The target was a CMP/dCMP-type deaminase domain-containing protein from the coral family Pocilloporidae, and the sequence used may be just one domain of it.

Target sequence: MSTYAPTKEEKERFMSRAIELSAEGAFKGHGGPYGAVVVKNGKIVGEGYNRVLVDCDPSAHGEVVAIRNAGKNLGTFELTGCSLYTNFEPCPMCGATIWWSKLDRVYYAQPVKGSTVHHEENQAQVLNFVVTPIDKRSIPGDRLRVKQGRHLTSLKNI

The site ran along a target helix from Lys8 to Lys28, whose face included Ile19, Ala23, Ala26 and Phe27, and into the following loop at Pro33 and Tyr34. It also took in residues around Asn50, His61, His118 and Leu155.

The starting design was a 65-residue minibinder: PPLTGYEKRRRRQMLVAVGGALADMARDLRETGDADLADRRHEQRMREVEAAFPDVPLDDIMALG

The predicted pose of the binder on its target:
Amino acid sequence: MSTYAPTKEEKERFMSRAIELSAEGAFKGHGGPYGAVVVKNGKIVGEGYNRVLVDCDPSAHGEVVAIRNAGKNLGTFELTGCSLYTNFEPCPMCGATIWWSKLDRVYYAQPVKGSTVHHEENQAQVLNFVVTPIDKRSIPGDRLRVKQGRHLTSLKNI
Amino acid sequence: PPLTGYEKRRRRQMLVAVGGALADMARDLRETGDADLADRRHEQRMREVEAAFPDVPLDDIMALG
């Protein structure tokens, strides 16, 4: 059985829409200049642009918003059979969201490499932060050890 | 440190200019179907945006995402 594969013209149309969304959000001052669409079977099922400023939400990147909207429109958090088109290479946070969404493929227009010093340094710094043991991070975390009965191992079998 | 009202306004103005450049890039891609041309024109337009806002680091705009 063949699966949907976009033509060159379809890829350009979906990417152009992601770029238009990035322009709209930036023009309105809603967030940074980033936009994305989620596509299933040649149809846009979710759109988003960066809303970090207007929503006061540091996670509201264009990719995250588009993925949320696609999930809402499809009634599922699993976006198998979908592709994401975004005007800029996803950051590590969006990469993790893409991972959990089960998207089949990501297309991006502008890569992090060669873009700005901020993009390259920030990507490296975020990756290093998340792989560092939680108690050694620059924003440290600690395990809260809550004394409980002997049923703790049953929670681990879920 | 907190941004002044003037600094916030300048960042907003630069963000709007970046939005304009992106709208033009989307139009170029749609109208020509030539991604390399759209990229080259976008790079040129972004150099013009940076030149118009020498008091605002582009990184401050791009760091929003």

Its first helix lay against the target helix, while its third helix and tail reached Pro33, Tyr34 and the residues beyond. Each step tested one swap in the working design, the best found up to then. All structures and changes in binding described here were computed, and none was measured.

The first step changed binder Gly19 to Met. The glycine, in the first helix, only grazed target Ala23, Ala26 and Phe27. The swap was computed to be strongly unfavorable and was dropped. No reliable bound arrangement emerged, so there were no new contacts to read. The helices probably sat too close here to admit a long side chain.

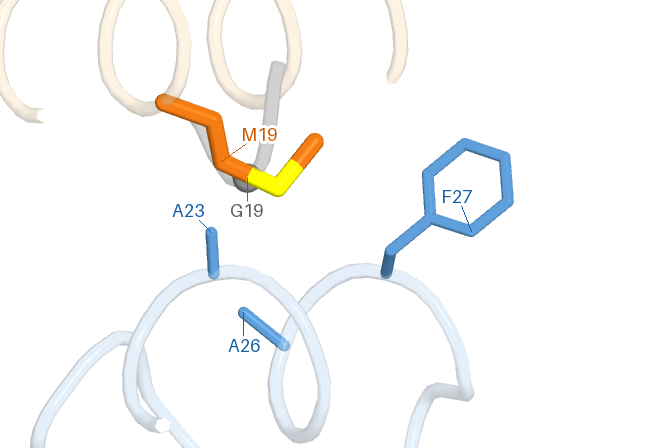
Binder Gly19 to Met beside target Ala23, Ala26 and Phe27, with the old side chain in gray, the new one in orange and target residues in blue. Each close-up shows one of several predicted models, with close polar atoms joined by dashes; the discussion ignores those that don't recur across predictions.

One turn along, binder Ala23, in faint contact with the target's own Ala23, was changed to Leu. The modelled interface deteriorated, and alanine stayed. Leucine did pack against target Glu20, Ala23 and Phe27, so the contacts alone did not explain the loss. Its bulk may have hindered the helices from settling together.

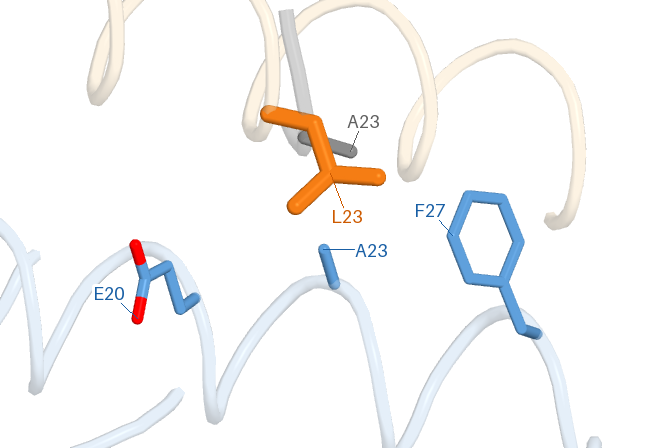
Binder Ala23 to Leu, with target Glu20, Ala23 and Phe27.

The next swap was binder Gly19 to Ala, again at the glycine that skimmed target Ala23, Ala26 and Phe27. This was predicted to strengthen binding and became the working design. Alanine packed against those same residues, and binder Ala26 gained contact with target Ser16. The gain came despite binder Arg12 losing its hydrogen bond to the target Lys28 backbone and its contact with Gly29, and binder Ile61 leaving target Pro33. A methyl group seemed to fit a gap too shallow for methionine, and alanine also favors a helix more than glycine does.

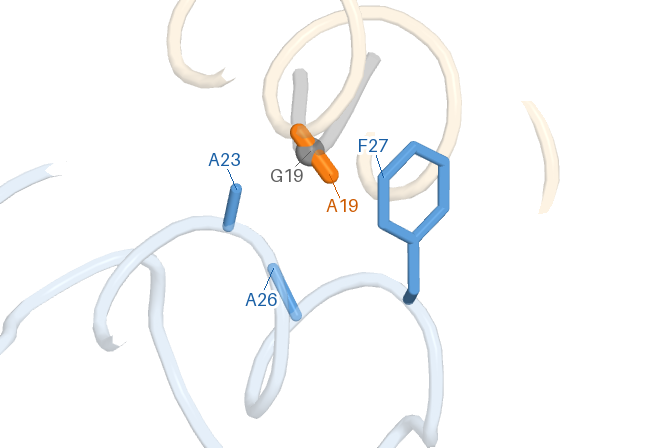
Binder Gly19 to Ala, with target Ala23, Ala26 and Phe27.

In the third helix, binder Asp59 to Ser replaced a residue that hydrogen-bonded to target Thr116 and rested on His118. The swap was predicted to be neutral and was not kept. Serine still touched His118, but the Thr116 bond disappeared, as did a backbone bond from binder Gly65 to target His61. Neither appeared essential.

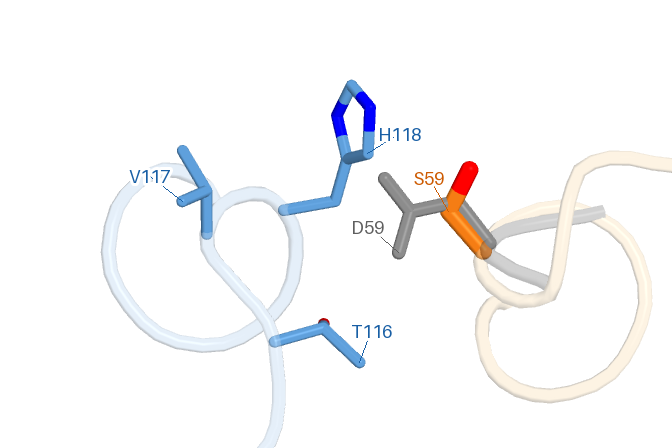
Binder Asp59 to Ser, with target Thr116, Val117 and His118.

Its neighbor, binder Leu58, which packed against target Thr116, was swapped for Met. The modelled interface was essentially unchanged, and leucine remained. Methionine only brushed Thr116, suggesting that close packing there contributed little.

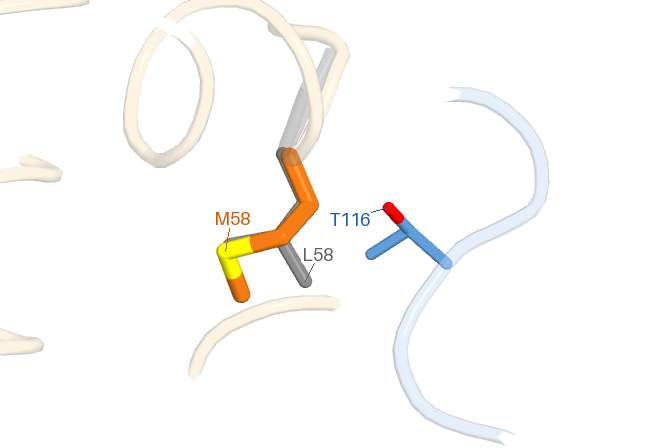
Binder Leu58 to Met, with target Thr116.

Binder Asp59, with its bond to target Thr116 and contact with His118, was then changed to Gln. Predicted binding stayed about level, so aspartate was retained. Glutamine lay against His118 and hydrogen-bonded to it in place of Thr116. Together with the serine result, this implied that the position needed neither a negative charge nor a particular bonding partner.

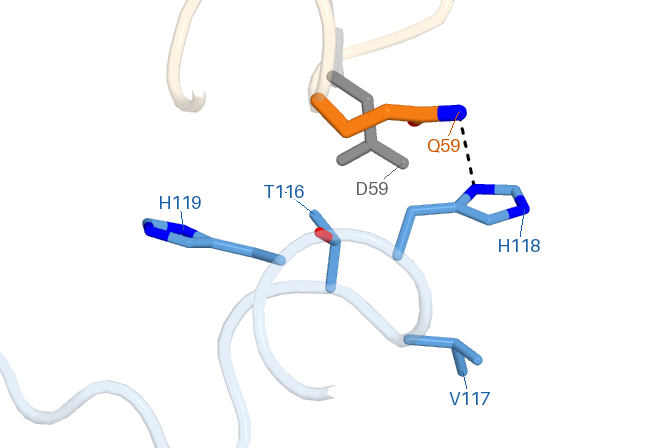
Binder Asp59 to Gln, with target Thr116, Val117, His118 and His119.

Binder Arg30 to Ser removed a first-helix side chain that formed a salt bridge with target Glu20 and a hydrogen bond with Ser16. The computed effect was neutral, and the swap was set aside. Serine kept only a faint contact with Ser16, and binder Ala26 stopped packing on that residue. Water competes well for exposed charges, which may be why the salt bridge counted for so little.

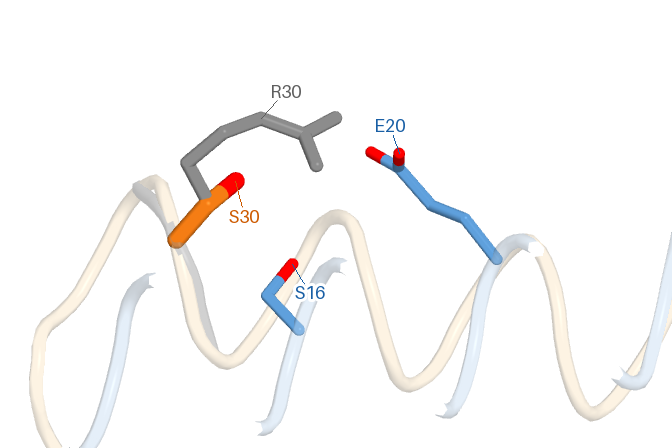
Binder Arg30 to Ser, with target Ser16 and Glu20.

Binder Gly20, in the first helix but with no consistent target contact, was changed to Val. The modelled interface neither improved nor deteriorated, and glycine stayed. Valine found no lasting contact either, probably because this position pointed off to the side of the interface.

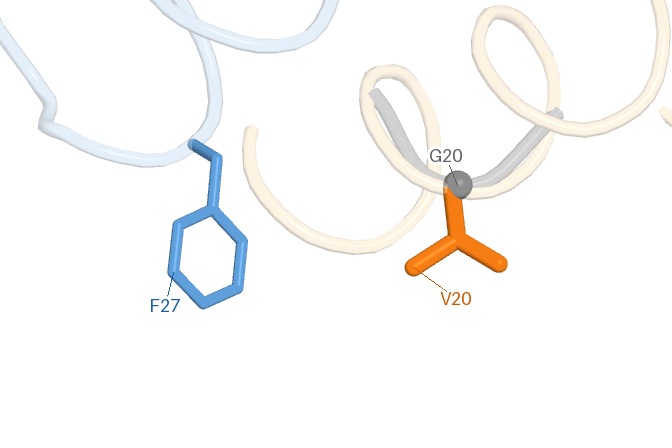
Binder Gly20 to Val, with target Phe27.

Binder Leu22 to Val altered a residue seated among target Ile19, Ser22, Ala23 and Pro33. It was predicted to weaken binding greatly and was discarded. Valine held on to Ile19 and Ala23 but missed Ser22 and Pro33. Binder Leu15 also lost contact with target Pro33, and binder Ala26 no longer packed on target Ser16 or Glu20. The shorter, beta-branched side chain likely left the hollow underfilled and unsettled the helix on either side.

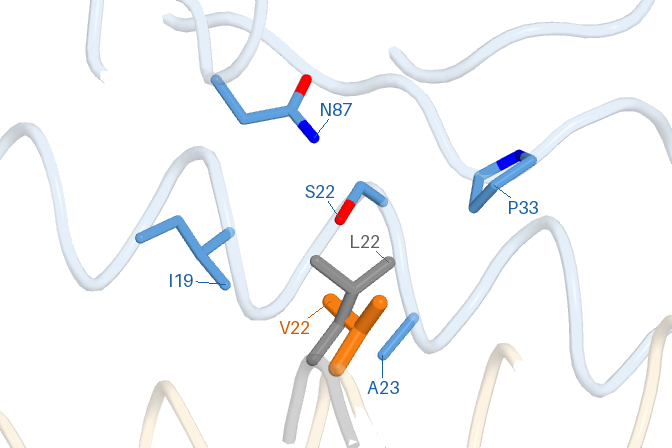
Binder Leu22 to Val, with target Ile19, Ser22, Ala23, Pro33 and Asn87.

In the tail, binder Leu64 was changed to Tyr. Leucine lay on target Gly31, Gly32 and Leu53, with a backbone hydrogen bond to Asn50. The swap was predicted to be neutral and was not adopted. Tyrosine traded Gly31 for Val52 and added a backbone bond to target His61, while binder Gly65 lost its own bond to His61 and binder Ala63 came off target His118. These gains and losses may have cancelled.

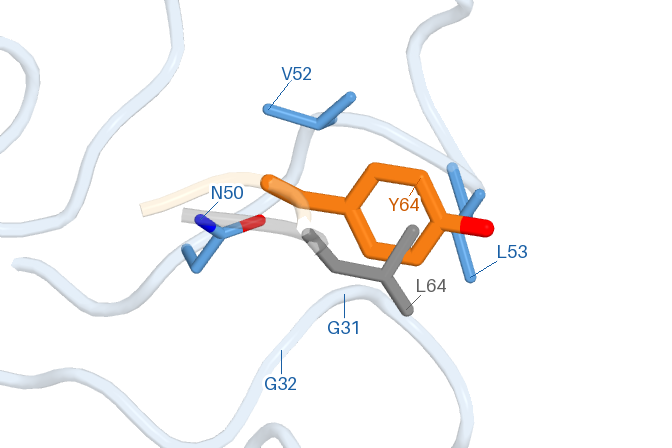
Binder Leu64 to Tyr, with target Gly31, Gly32, Asn50, Val52 and Leu53.

Binder Asp34, a loop residue just within reach of target Glu12, was swapped for Asn. Predicted binding hardly moved, and the working design stood. Asparagine made no stable target contact, and any repulsion between the two acidic residues had presumably been minor.

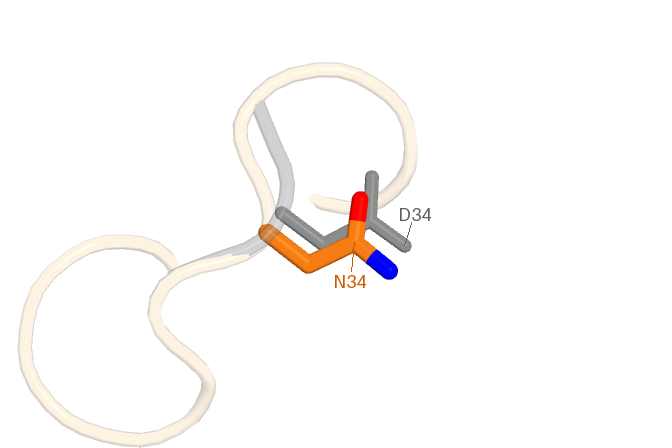
Binder Asp34 to Asn, with no target residue near enough to draw.

Binder Gly20, still without a regular partner on the target, was next changed to Leu. This was computed to be neutral and was left out. Leucine reached target Phe27, while binder Leu15 lost its contact with target Pro33. As with valine, there seemed to be room for a side chain but little net reward.

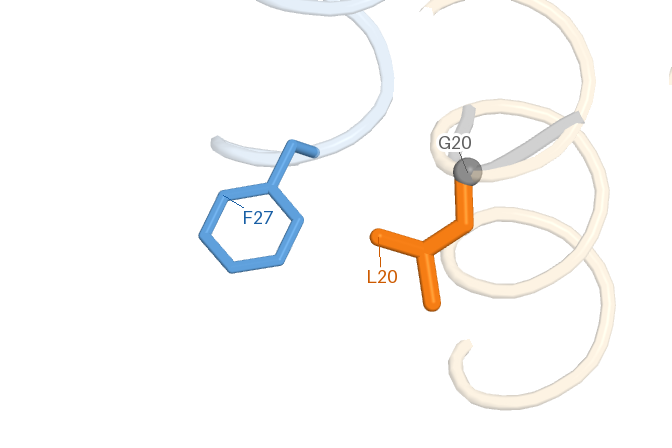
Binder Gly20 to Leu, with target Phe27.

In the second helix, binder Asp39 to Leu replaced a residue that had no persistent contact with the target. The modelled interface improved, and the swap joined Ala19 in the working design. Leucine packed against target Leu155 and Lys156. It probably extended the hydrophobic interface, since both a leucine and the carbon stem of a lysine offer nonpolar surface. Removing the charge or stabilizing the binder helix may also have helped.

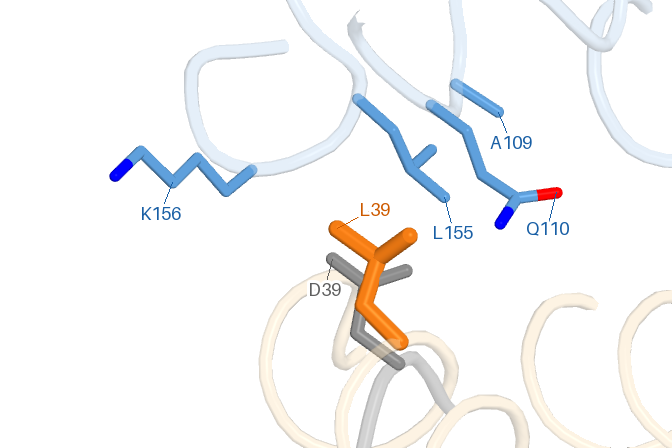
Binder Asp39 to Leu, with target Ala109, Gln110, Leu155 and Lys156.

Binder Tyr6, early in the first helix and not steadily touching the target, was changed to Ala. The predicted effect was negligible, and tyrosine was kept. Alanine likewise stayed clear of the target, consistent with a position outside the interface.

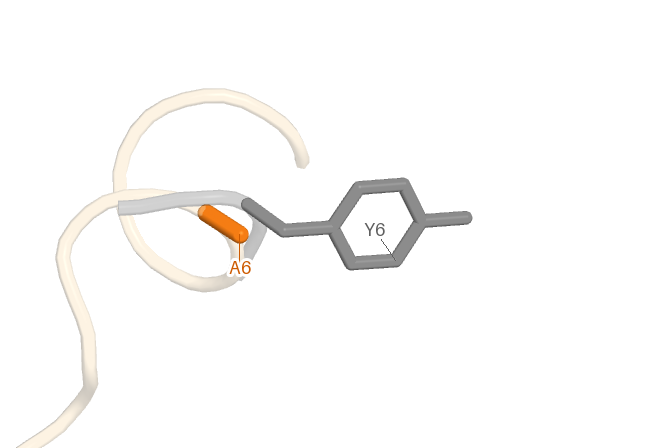
Binder Tyr6 to Ala, with no target residue near enough to draw.

Binder Leu22, packed on target Ile19, Ser22, Ala23 and Pro33, was then swapped for its isomer Ile. The modelled interface deteriorated sharply, and leucine stayed. Isoleucine kept Ile19, Ala23 and Pro33 but lost Ser22, and binder Ala26 again stopped packing on target Ser16. Because isoleucine matches leucine in size, shape was the likelier cause. Like valine, it branches next to the backbone, which suits a helix less well and puts less bulk deep in the hollow.

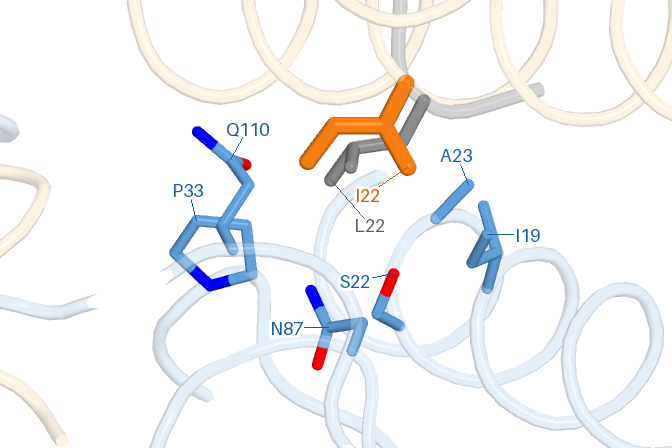
Binder Leu22 to Ile, with target Ile19, Ser22, Ala23, Pro33, Asn87 and Gln110.

Binder Gly65 to Asn changed the C-terminal residue, which by then lay loosely against target Tyr34, Asn50, His61 and Cys91. The swap was predicted to be neutral and was not carried forward. Asparagine packed on Tyr34 and His61, but contacts made by a mobile chain end may have been worth little.

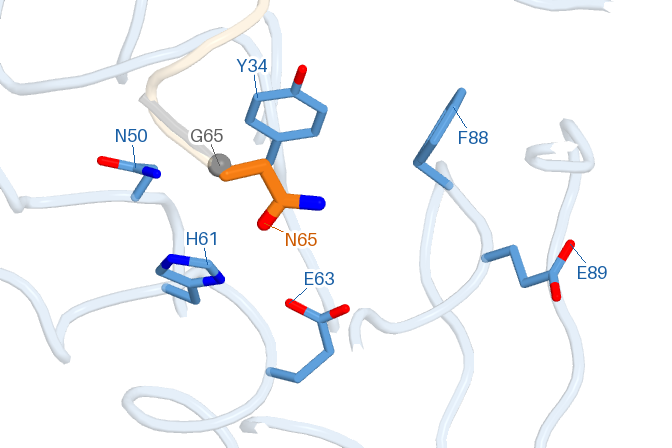
Binder Gly65 to Asn, with target Tyr34, Asn50, His61, Glu63, Phe88 and Glu89.

Binder Asp24, a first-helix residue with no sustained target contact, was changed to Ala. Computed binding was much the same, and aspartate remained. Alanine made no lasting contact either, so the position probably faced away from the target.

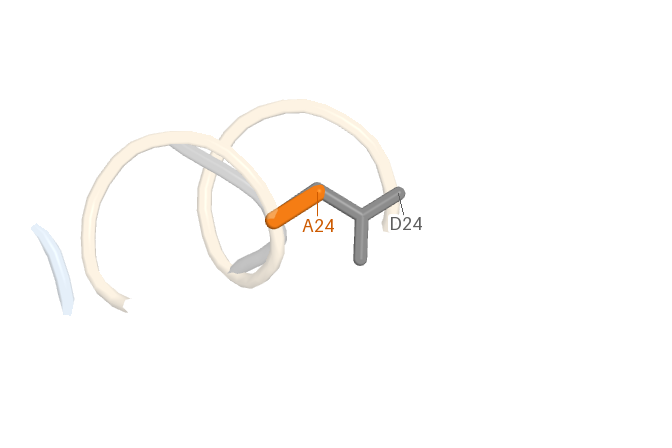
Binder Asp24 to Ala, with no target residue near enough to draw.

The best design overall carried Gly19 to Ala and Asp39 to Leu. It was predicted to bind far more strongly than the starting design, and its interface was modelled with confidence.

Final sequence: PPLTGYEKRRRRQMLVAVAGALADMARDLRETGDADLALRRHEQRMREVEAAFPDVPLDDIMALG

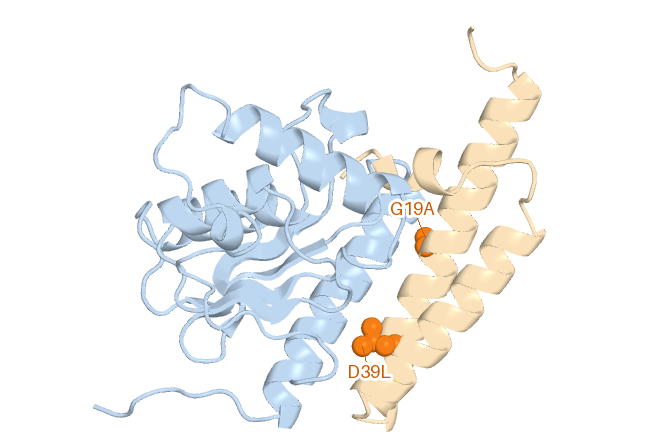
The final complex, with the target in pale blue, the binder in pale orange and the side chains that differ from the start as orange spheres.

For this target, the predictions favored a closely fitted first helix. Binder position 22 called for leucine in the hollow formed by target Ile19, Ser22, Ala23 and Pro33. Position 19 did best with alanine against target Ala23, Ala26 and Phe27, and position 23 preferred alanine to leucine. On the second helix, leucine at 39 was favored over aspartate beside target Leu155 and Lys156. Binder Leu29 and Ala35 also touched target Leu155 in the final model, and binder Met62 sat on target Pro33, Tyr34 and His119, but these positions were never varied.

The things to avoid, by the same predictions, were bulky side chains at binder positions 19 and 23 and beta-branched ones at 22. The polar contacts of binder Arg30 and Asp59 could be changed with little computed effect, and positions 6, 20, 24, 34, 58, 64 and 65 tolerated the swaps tried. Extra contacts alone did not ensure a gain: the predictions favored nonpolar side chains whose size and shape matched the space the target offered.